Antibody Fv variants against the 10 kDa chaperonin

The target was the 10 kDa chaperonin: MKLEALFNAIIVKPIEAEEQQHGNIIVPDMGNDKNQTGEVISVGPGQSTITGEFIKTISKVGDVVVLPTQGFTKLPYEGEEYWVGPENQVLAKINK

The starting Fv, with each chain numbered sequentially, was: VH: QVQLQESGPGLVKPSQTLSLTCSFSGFSLTNRTYRAGWIRQPSGKGLEWLAYITRKGATYYNPSLKSRLTISKDTSKNQVSLKITSVTAADTAVYFCARQFVLRIDYWGQGTLVTVSS VL: DIQMTQSTSSLSASVGDRVTITCRASQRIWNVLAWYQQKPGKAVKLLIYYADELESGVPSRFSGSGSGTDYTLTISSLQQEDFATYFCQQGYDSSPTFGQGTKLEIK

Predicted complex (target, then binder):
Amino acid sequence: MKLEALFNAIIVKPIEAEEQQHGNIIVPDMGNDKNQTGEVISVGPGQSTITGEFIKTISKVGDVVVLPTQGFTKLPYEGEEYWVGPENQVLAKINK
Amino acid sequence: QVQLQESGPGLVKPSQTLSLTCSFSGFSLTNRTYRAGWIRQPSGKGLEWLAYITRKGATYYNPSLKSRLTISKDTSKNQVSLKITSVTAADTAVYFCARQFVLRIDYWGQGTLVTVSS
Amino acid sequence: DIQMTQSTSSLSASVGDRVTITCRASQRIWNVLAWYQQKPGKAVKLLIYYADELESGVPSRFSGSGSGTDYTLTISSLQQEDFATYFCQQGYDSSPTFGQGTKLEIK
């Protein structure tokens, strides 16, 4: 079954920057917490506020986003890893 | 620079096993973003996906061919291999190695022709 | 599985023409649709992904559009090097499928 985001959630496929050796030494990332980037693959329609106003999600499929270290669910699905969480916890969008 | 290079036998006799190898450079098969796999194209015909393998070794096969396909990888050599058992003339095609980035194939090999003929 | 249909198998056009190639999916694919260019003896090239995102290094005369089940590749001003076969592909499920291809021939 294909994953589909509900409400104000987004589904993000984590992406890893290609390692580029430029200069002298590549330093391994040994347990360091770093910002995670991912590509949005599914966007929920939005949600109603407590007063009944409907707030549409603003994320778009194809957006490249920076995710927090906490607050998104890591979901293994069909041999891949996805991150699912509310769009308002996204830290940044990386412009093309 | 990302490069994908297929290596194959050229000619295979019917009922034998077709073995292909793809060598990757410019990226690592251990990267969680990528899947690697195989697509074929019989002469003058459309593209047919055969198999993918993920970073963690999960395999996905074209359901119509699954019983005859085995995909594997050797991460130390940065290589992906495909075997097709019990080949017939219908398996004659150009075979492409492919890299899937997220939900698209961003790099293809140049392709290698395999002919199944007695 | 998800069937991809390109209803036109070949098109003839002249340099400078605007060309449109269509692709239809047998079910909703949530814009997870890619377009590829194939030339004889060359590696296949990715042009467009997510229906309308231009791959890096692809000329801006290429564009994509569509949603739901209906998708379109447009070449705004055809160049000599654009003579090729164009395939659409859904990447929505774990069994990717391709359209039959549309061969673009120069008059």
């Amino acid at each position: 079954m294909k994953l589909e985001a509900l409400f104000n959630a987004i589904i993000v496929k984590p992406i890893e920057a290609e390692e580029q050796q430029h200069g002298n030494i590549i330093v391994p990332d040994m347990g360091n917490d770093k910002n995670q980037t991912g590509e949005v693959i599914s966007v929920g329609p939005g949600q109603s506020t407590i007063t009944g106003e409907f707030i549409k999600t603003i994320s778009k499929v194809g957006d490249v986003v920076v995710l927090p270290t906490q607050g998104f669910t890591k979901l293994p699905y069909e041999g891949e890893e996805y991150w699912v969480g509310p769009e308002n916890q996204v830290l940044a969008k990386i412009n093309k | 620079q990302v490069q994908l290079q297929e290596s194959g036998p050229g000619l295979v006799k019917p009922s034998q096993t077709l073995s292909l190898t793809c060598s990757f450079s410019g990226f690592s098969l251990t990267n969680r973003t990528y899947r690697a796999g195989w697509i074929r194209q019989p002469s003058g015909k459309g593209l047919e996906w055969l198999a993918y393998i993920t970073r963690k070794g999960a395999t996905y096969y074209n359901p119509s061919l699954k019983s005859r396909l085995t995909i594997s990888k050797d991460t130390s050599k940065n290589q992906v291999s495909l075997k097709i058992t019990s080949v017939t003339a219908a398996d004659t095609a150009v075979y492409f190695c492919a890299r899937q980035f997220v939900l698209r194939i961003d790099y293809w090999g140049q392709g290698t022709l395999v002919t199944v003929s007695s | 599985d998800i069937q991809m249909t390109q209803s036109t198998s070949s098109l003839s056009a002249s340099v400078g023409d605007r060309v449109t190639i269509t692709c239809r999916a047998s079910q909703r694919i949530w814009n997870v649709l890619a377009w590829y260019q194939q030339k004889p003896g060359k590696a296949v090239k990715l042009l467009i992904y997510y229906a309308d995102e231009l791959e890096s290094g692809v000329p801006s005369r290429f564009s994509g559009s569509g949603s739901g089940t209906d998708y379109t590749l447009t070449i705004s001003s055809l160049q000599q090097e654009d003579f090729a076969t164009y395939f659409c592909q859904q990447g929505y499920d774990s069994s990717p499928t391709f359209g039959q291809g549309t061969k673009l021939e120069i008059k």

All structures and binding outcomes described here were computed, and none rests on an experimental measurement.

The first mutant, VH p.Thr33Asp in CDR-H1, was predicted to impair binding severely relative to the starting design. The threonine had rested against target Ile15 and hydrogen-bonded to the backbone of target Glu16, whereas the mutant could not be placed reliably on the target. A negative charge was probably a poor match for a spot between a hydrophobic side chain and an acidic one.

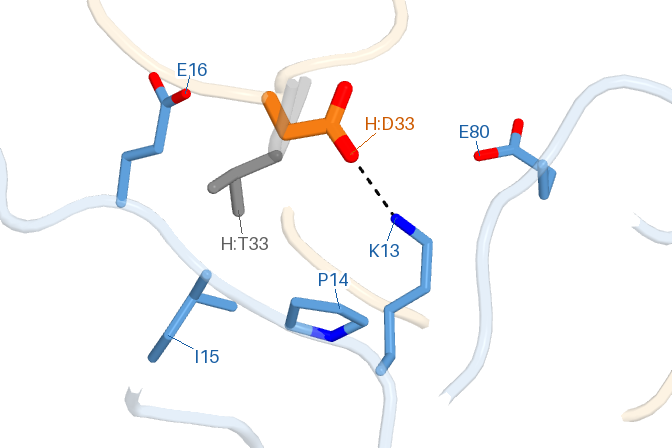
VH p.Thr33Asp near target Ile15 and Glu16, with the old side chain in gray, the new one in orange and target residues in blue. Each close-up shows one of several predicted models, with close polar atoms joined by dashes; the discussion ignores those that don't recur across predictions.

In CDR-H3, VH p.Arg104Leu was predicted to impair binding. The arginine had formed a salt bridge with target Glu39, which an uncharged leucine cannot do. No dependable model of the new complex emerged, but the missing charge pair was a likely cause.

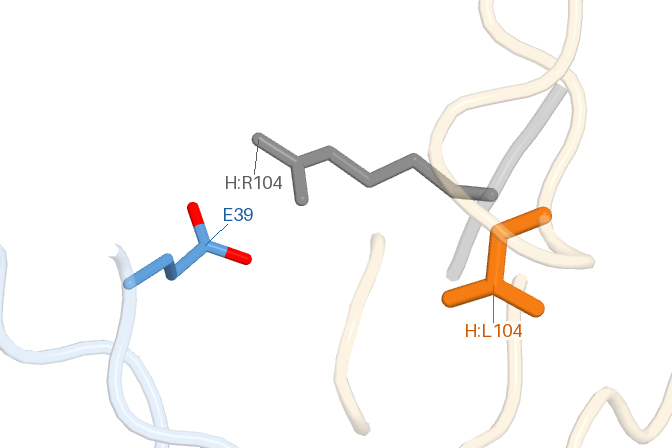
VH p.Arg104Leu, overlaid on the earlier design's pose, beside target Glu39.

A large impairment of binding was predicted for VH p.Phe101Trp, also in CDR-H3. The phenylalanine had lain against target Ile15. The mutant's binding geometry was uncertain, so crowding by the larger indole ring was only a possible explanation. The starting design remained the running best.

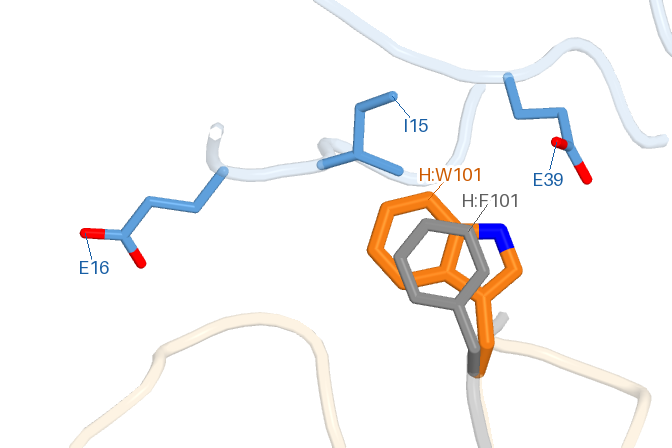
VH p.Phe101Trp, superimposed on the earlier design's pose, with target Ile15, Glu16 and Glu39.

VH p.Arg55Tyr, in CDR-H2, was predicted to improve binding and became the running best. The arginine had made no lasting contact with the target, while the tyrosine brushed target Gly79, Glu80 and Glu81. An aromatic ring may have settled along this surface more readily than a long, flexible side chain, though such light contacts explained the gain only in part. Nearby acidic residues did not by themselves make arginine the better choice.

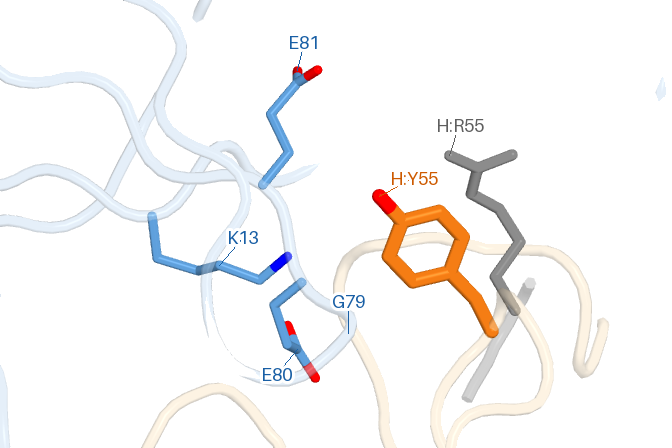
VH p.Arg55Tyr with target Lys13, Gly79, Glu80 and Glu81.

On that background, VL p.Glu53Asn in CDR-L2 left predicted binding about the same. The glutamate had paired with target Lys96 in the starting design but had no stable partner in the running best, and the asparagine only grazed target Val61 and Lys96. Little seemed to be lost or gained, and the running best stayed as it was.

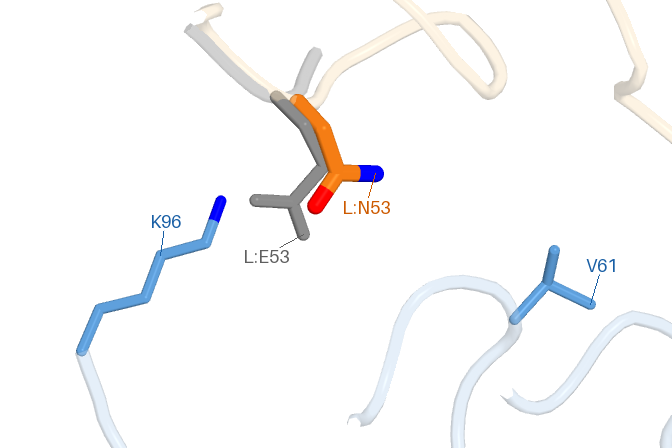
VL p.Glu53Asn near target Val61 and Lys96.

The double mutant VL p.Trp30His/p.Glu53Asn, spanning CDR-L1 and CDR-L2, was predicted to improve binding. VL His30 made only glancing contact with target Glu4, as the tryptophan had, and VL Asn53 came lightly against target Val61, where the glutamate had held no contact. Because the asparagine alone had been neutral, the gain pointed to the histidine or to the two together. A smaller, more polar ring may suit an acidic neighbor, although the contacts hardly differed. Both mutations were carried forward.

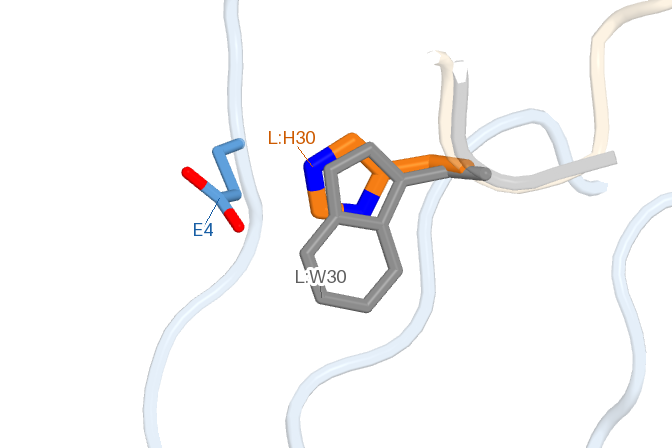
VL p.Trp30His beside target Glu4.

With VH p.Arg35Lys in CDR-H1, predicted binding was essentially unchanged. Lysine, like arginine, lay against target Glu80 and formed a salt bridge with it, suggesting that the positive charge mattered more than the group carrying it. The mutation was not kept.

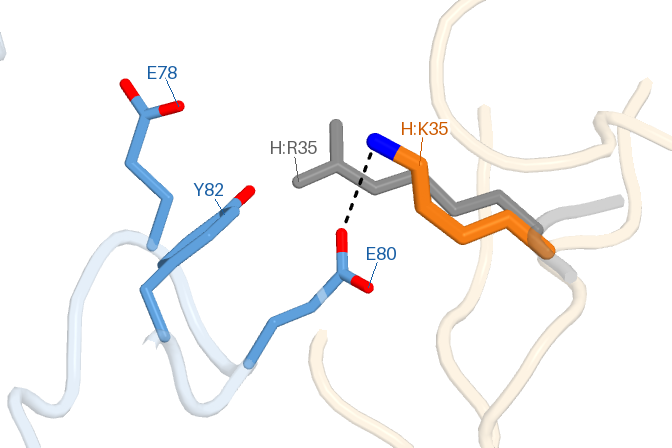
VH p.Arg35Lys with target Glu78, Glu80 and Tyr82.

VH p.Thr33Leu, in CDR-H1, was predicted to impair binding greatly. No trustworthy arrangement of the complex was found to compare with the threonine's hold on target Ile15 and the Glu16 backbone. Leucine is hydrophobic, but it is larger and has no hydroxyl. Taken with the aspartate result, this suggested that the site favored a compact, neutral residue able both to pack and to donate a hydrogen bond.

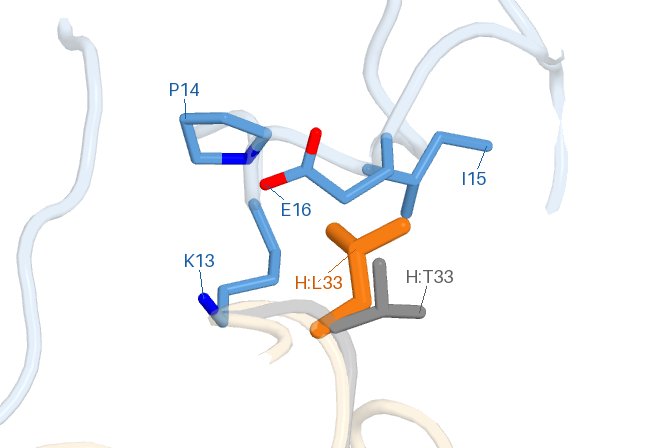
VH p.Thr33Leu, overlaid on the earlier design's pose, with target Lys13, Pro14, Ile15 and Glu16.

The CDR-H3 mutation VH p.Val102Met was predicted to impair binding sharply. The valine had nestled against target Lys13 and Glu39, on the target's strands. Methionine is also nonpolar, but its longer, unbranched chain may not have fitted that space. The mutant's placement was too uncertain to confirm this.

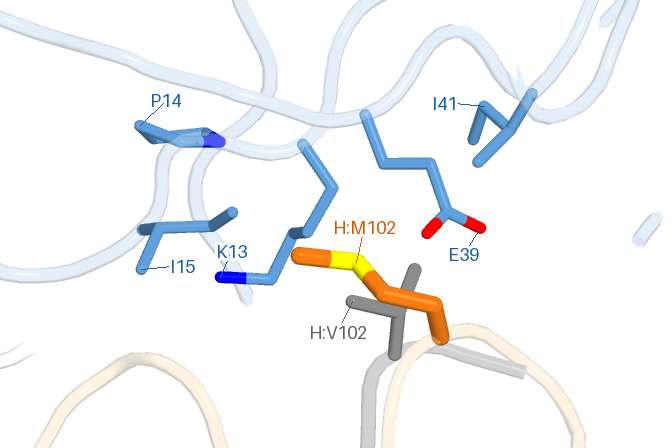
VH p.Val102Met with target Lys13, Ile15, Glu39 and Ile41.

VL p.Tyr92Asp, in CDR-L3, made no appreciable difference to predicted binding and was set aside. The tyrosine had leaned on target Lys2, whereas the aspartate only skimmed target Met1 and Lys2. Elsewhere, VH Thr54 lost its packing against target Glu80. A negative charge near the target's basic amino terminus may have made up for the missing ring.

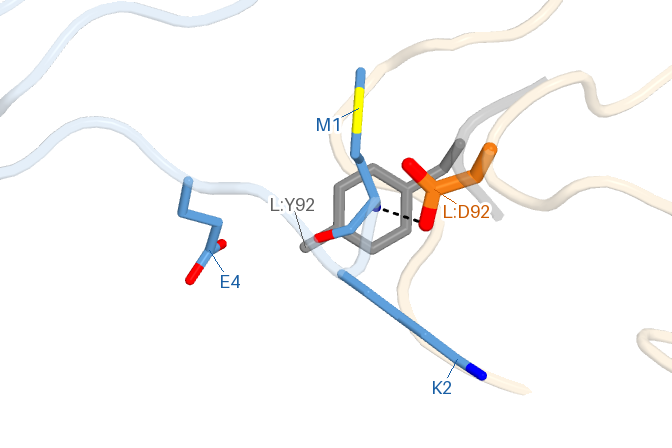
VL p.Tyr92Asp near target Met1, Lys2 and Glu4.

Together, VH p.Arg35Lys/VL p.Asp93Ala were predicted to impair binding. VH Lys35 preserved the packing and salt bridge with target Glu80. In CDR-L3, the aspartate's faint contact with target Lys2 gave way to an equally faint one between alanine and target Met1. Hydrogen bonds even appeared from VL His30 to target Glu4 and from VL Ser94 to target Glu78, so the contacts did not explain the decline. Since the lysine alone had been neutral, suspicion fell on the alanine or on the combination.

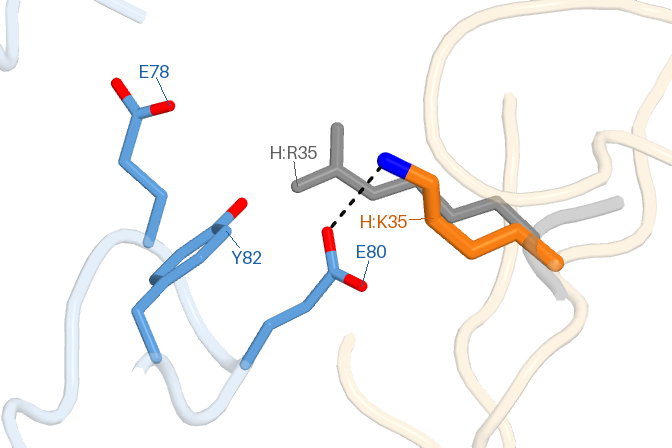
VH p.Arg35Lys in the double mutant, with target Glu78, Glu80 and Tyr82.

Predicted binding held level with VH p.Thr54Leu in CDR-H2. The threonine had hydrogen-bonded to the backbone of target Gly79 and sat against target Glu80. Leucine packed against both residues without that bond, and VH Tyr60 also lost its bond to the Gly79 backbone. Broader packing may have offset the polar losses. The running best was retained.

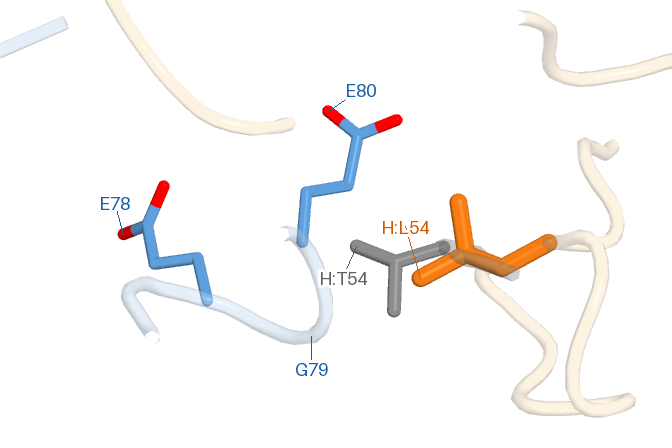
VH p.Thr54Leu beside target Glu78, Gly79 and Glu80.

VL p.Gly91Ser, in CDR-L3, was predicted neither to improve nor to impair binding, and it was not adopted. Neither glycine nor serine engaged the target consistently. Elsewhere, VH Arg32 gained a backbone hydrogen bond to target Glu16, VH Arg35 bonded to the backbone of target Glu78, and VH Thr54 met target Gly79, while VH Val102 lost touch with target Glu39. These scattered shifts showed that added contacts in a model need not mean a better design.

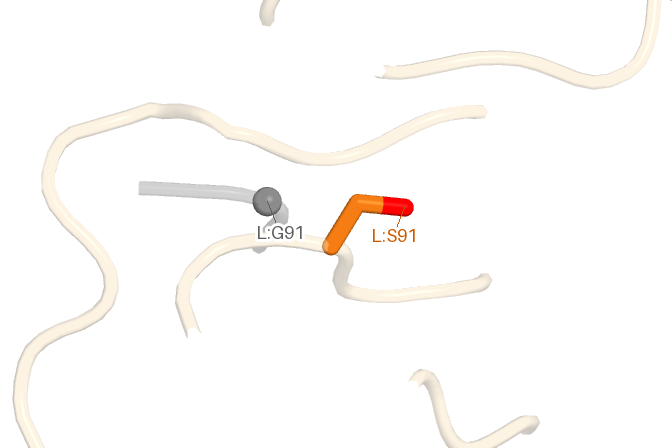
VL p.Gly91Ser, with no target residue close enough to be drawn.

For VH p.Thr54Asn in CDR-H2, the prediction was improved binding. Asparagine kept the hydrogen bond to the backbone of target Gly79 and replaced the threonine's packing against target Glu80 with a hydrogen bond. VH Tyr60 lost its bond to the Gly79 backbone, as it had with leucine. The amide's ability to bond to both target residues, which neither threonine nor leucine did, plausibly accounted for the gain. This mutant became the running best.

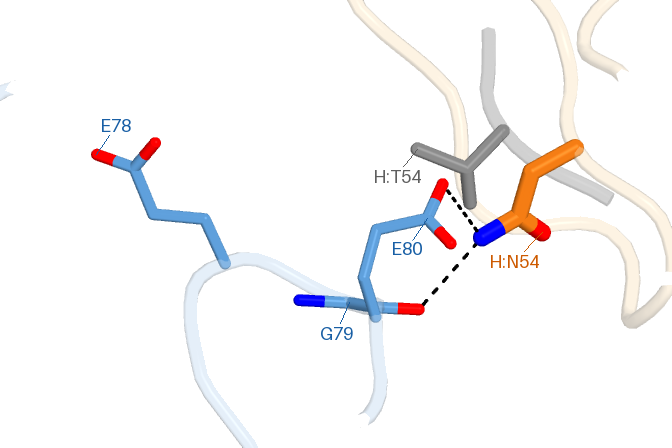
VH p.Thr54Asn beside target Glu78, Gly79 and Glu80.

The pair VH p.Lys56Ala/VL p.Asp52Ile, in CDR-H2 and CDR-L2, left predicted binding much as it was. The lysine had just reached target Gly79 and the aspartate target Lys60, and neither replacement kept a regular contact. VL Asn53 also lost a hydrogen bond it had been making to target Lys96. Both mutated positions appeared peripheral, although opposing effects could not be excluded. Neither mutation was carried forward.

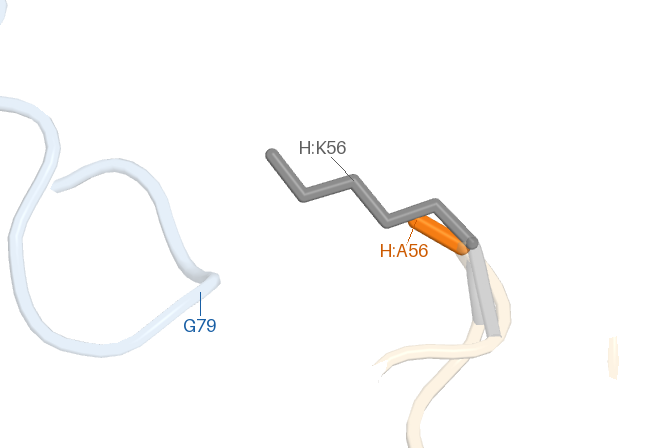
VH p.Lys56Ala near target Gly79.

VH p.Tyr34Phe, in CDR-H1, was predicted to be roughly neutral for binding and was not retained. Removing the hydroxyl ended a hydrogen bond to target Glu18, and the ring lay against target Glu19 instead. VH Phe101 gained packing with target Lys13 and Glu39, and VH Arg35 bonded to the backbone of target Glu78, while VH Val102 and VL Tyr50 lost their contacts with target Glu39. The gains and losses apparently balanced.

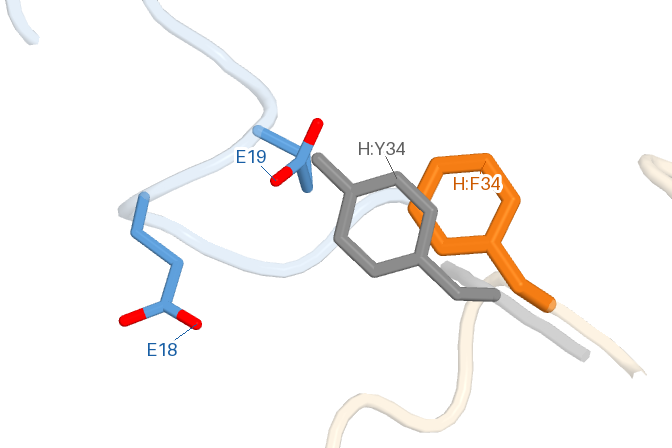
VH p.Tyr34Phe with target Glu18 and Glu19.

In CDR-L3, VL p.Asp93Val was predicted to impair binding severely. The aspartate had only marginal contact with target Met1, and the mutant complex could not be modelled with confidence, so direct contacts did not account for so large an effect. Alanine here had also been part of a poorer mutant. The aspartate may have supported the loop's shape or complemented the positive charge at the target's amino terminus.

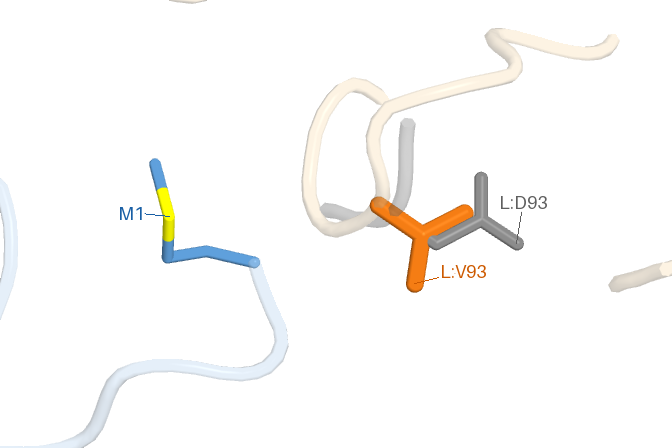
VL p.Asp93Val, superimposed on the earlier design's pose, near target Met1.

The best design overall combined VH p.Thr54Asn/p.Arg55Tyr with VL p.Trp30His/p.Glu53Asn. It was predicted to bind far better than the starting design, and its interface was modelled with confidence. Its sequence was: VH: QVQLQESGPGLVKPSQTLSLTCSFSGFSLTNRTYRAGWIRQPSGKGLEWLAYINYKGATYYNPSLKSRLTISKDTSKNQVSLKITSVTAADTAVYFCARQFVLRIDYWGQGTLVTVSS VL: DIQMTQSTSSLSASVGDRVTITCRASQRIHNVLAWYQQKPGKAVKLLIYYADNLESGVPSRFSGSGSGTDYTLTISSLQQEDFATYFCQQGYDSSPTFGQGTKLEIK

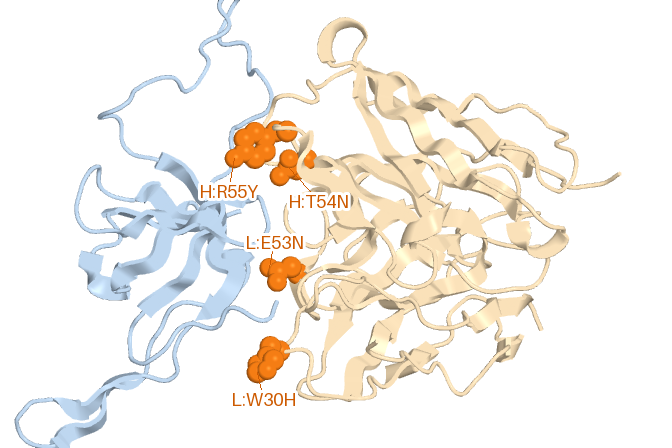
The whole final complex, with the target in pale blue, the binder in pale orange and the side chains that differ from the start as orange spheres.

Taken together, the predictions favored a binder that met the target's strands with compact side chains and its glutamates with positive charges or hydrogen-bond donors. At the center, they favored threonine at VH 33 against target Ile15 and the Glu16 backbone, valine at VH 102 against target Lys13 and Glu39, and arginine at VH 104 to pair with Glu39. Phenylalanine was preferred to tryptophan at VH 101, although it was not a steady contact in the final model. Either arginine or lysine at VH 35 could pair with target Glu80. Other modelled contacts went untested, including VH Arg32 with target Glu81, VH Tyr60 with target Glu78, VH Arg99 with target Glu18, VH Leu103 with target Ile41 and VL Tyr50 with target Glu39.

Around that center, the predictions favored asparagine at VH 54 and tyrosine at VH 55, facing target Gly79 to Glu81. They also favored VL His30 together with VL Asn53, which in the final model hydrogen-bonded to target Glu4 and Lys96, respectively. VH 34, VL 91 and VL 92 tolerated the single replacements tried. The changes to avoid, on these predictions, were an acidic or bulkier residue at VH 33, larger side chains at VH 101 and 102, loss of the positive charge at VH 104, and a nonpolar replacement for VL Asp93.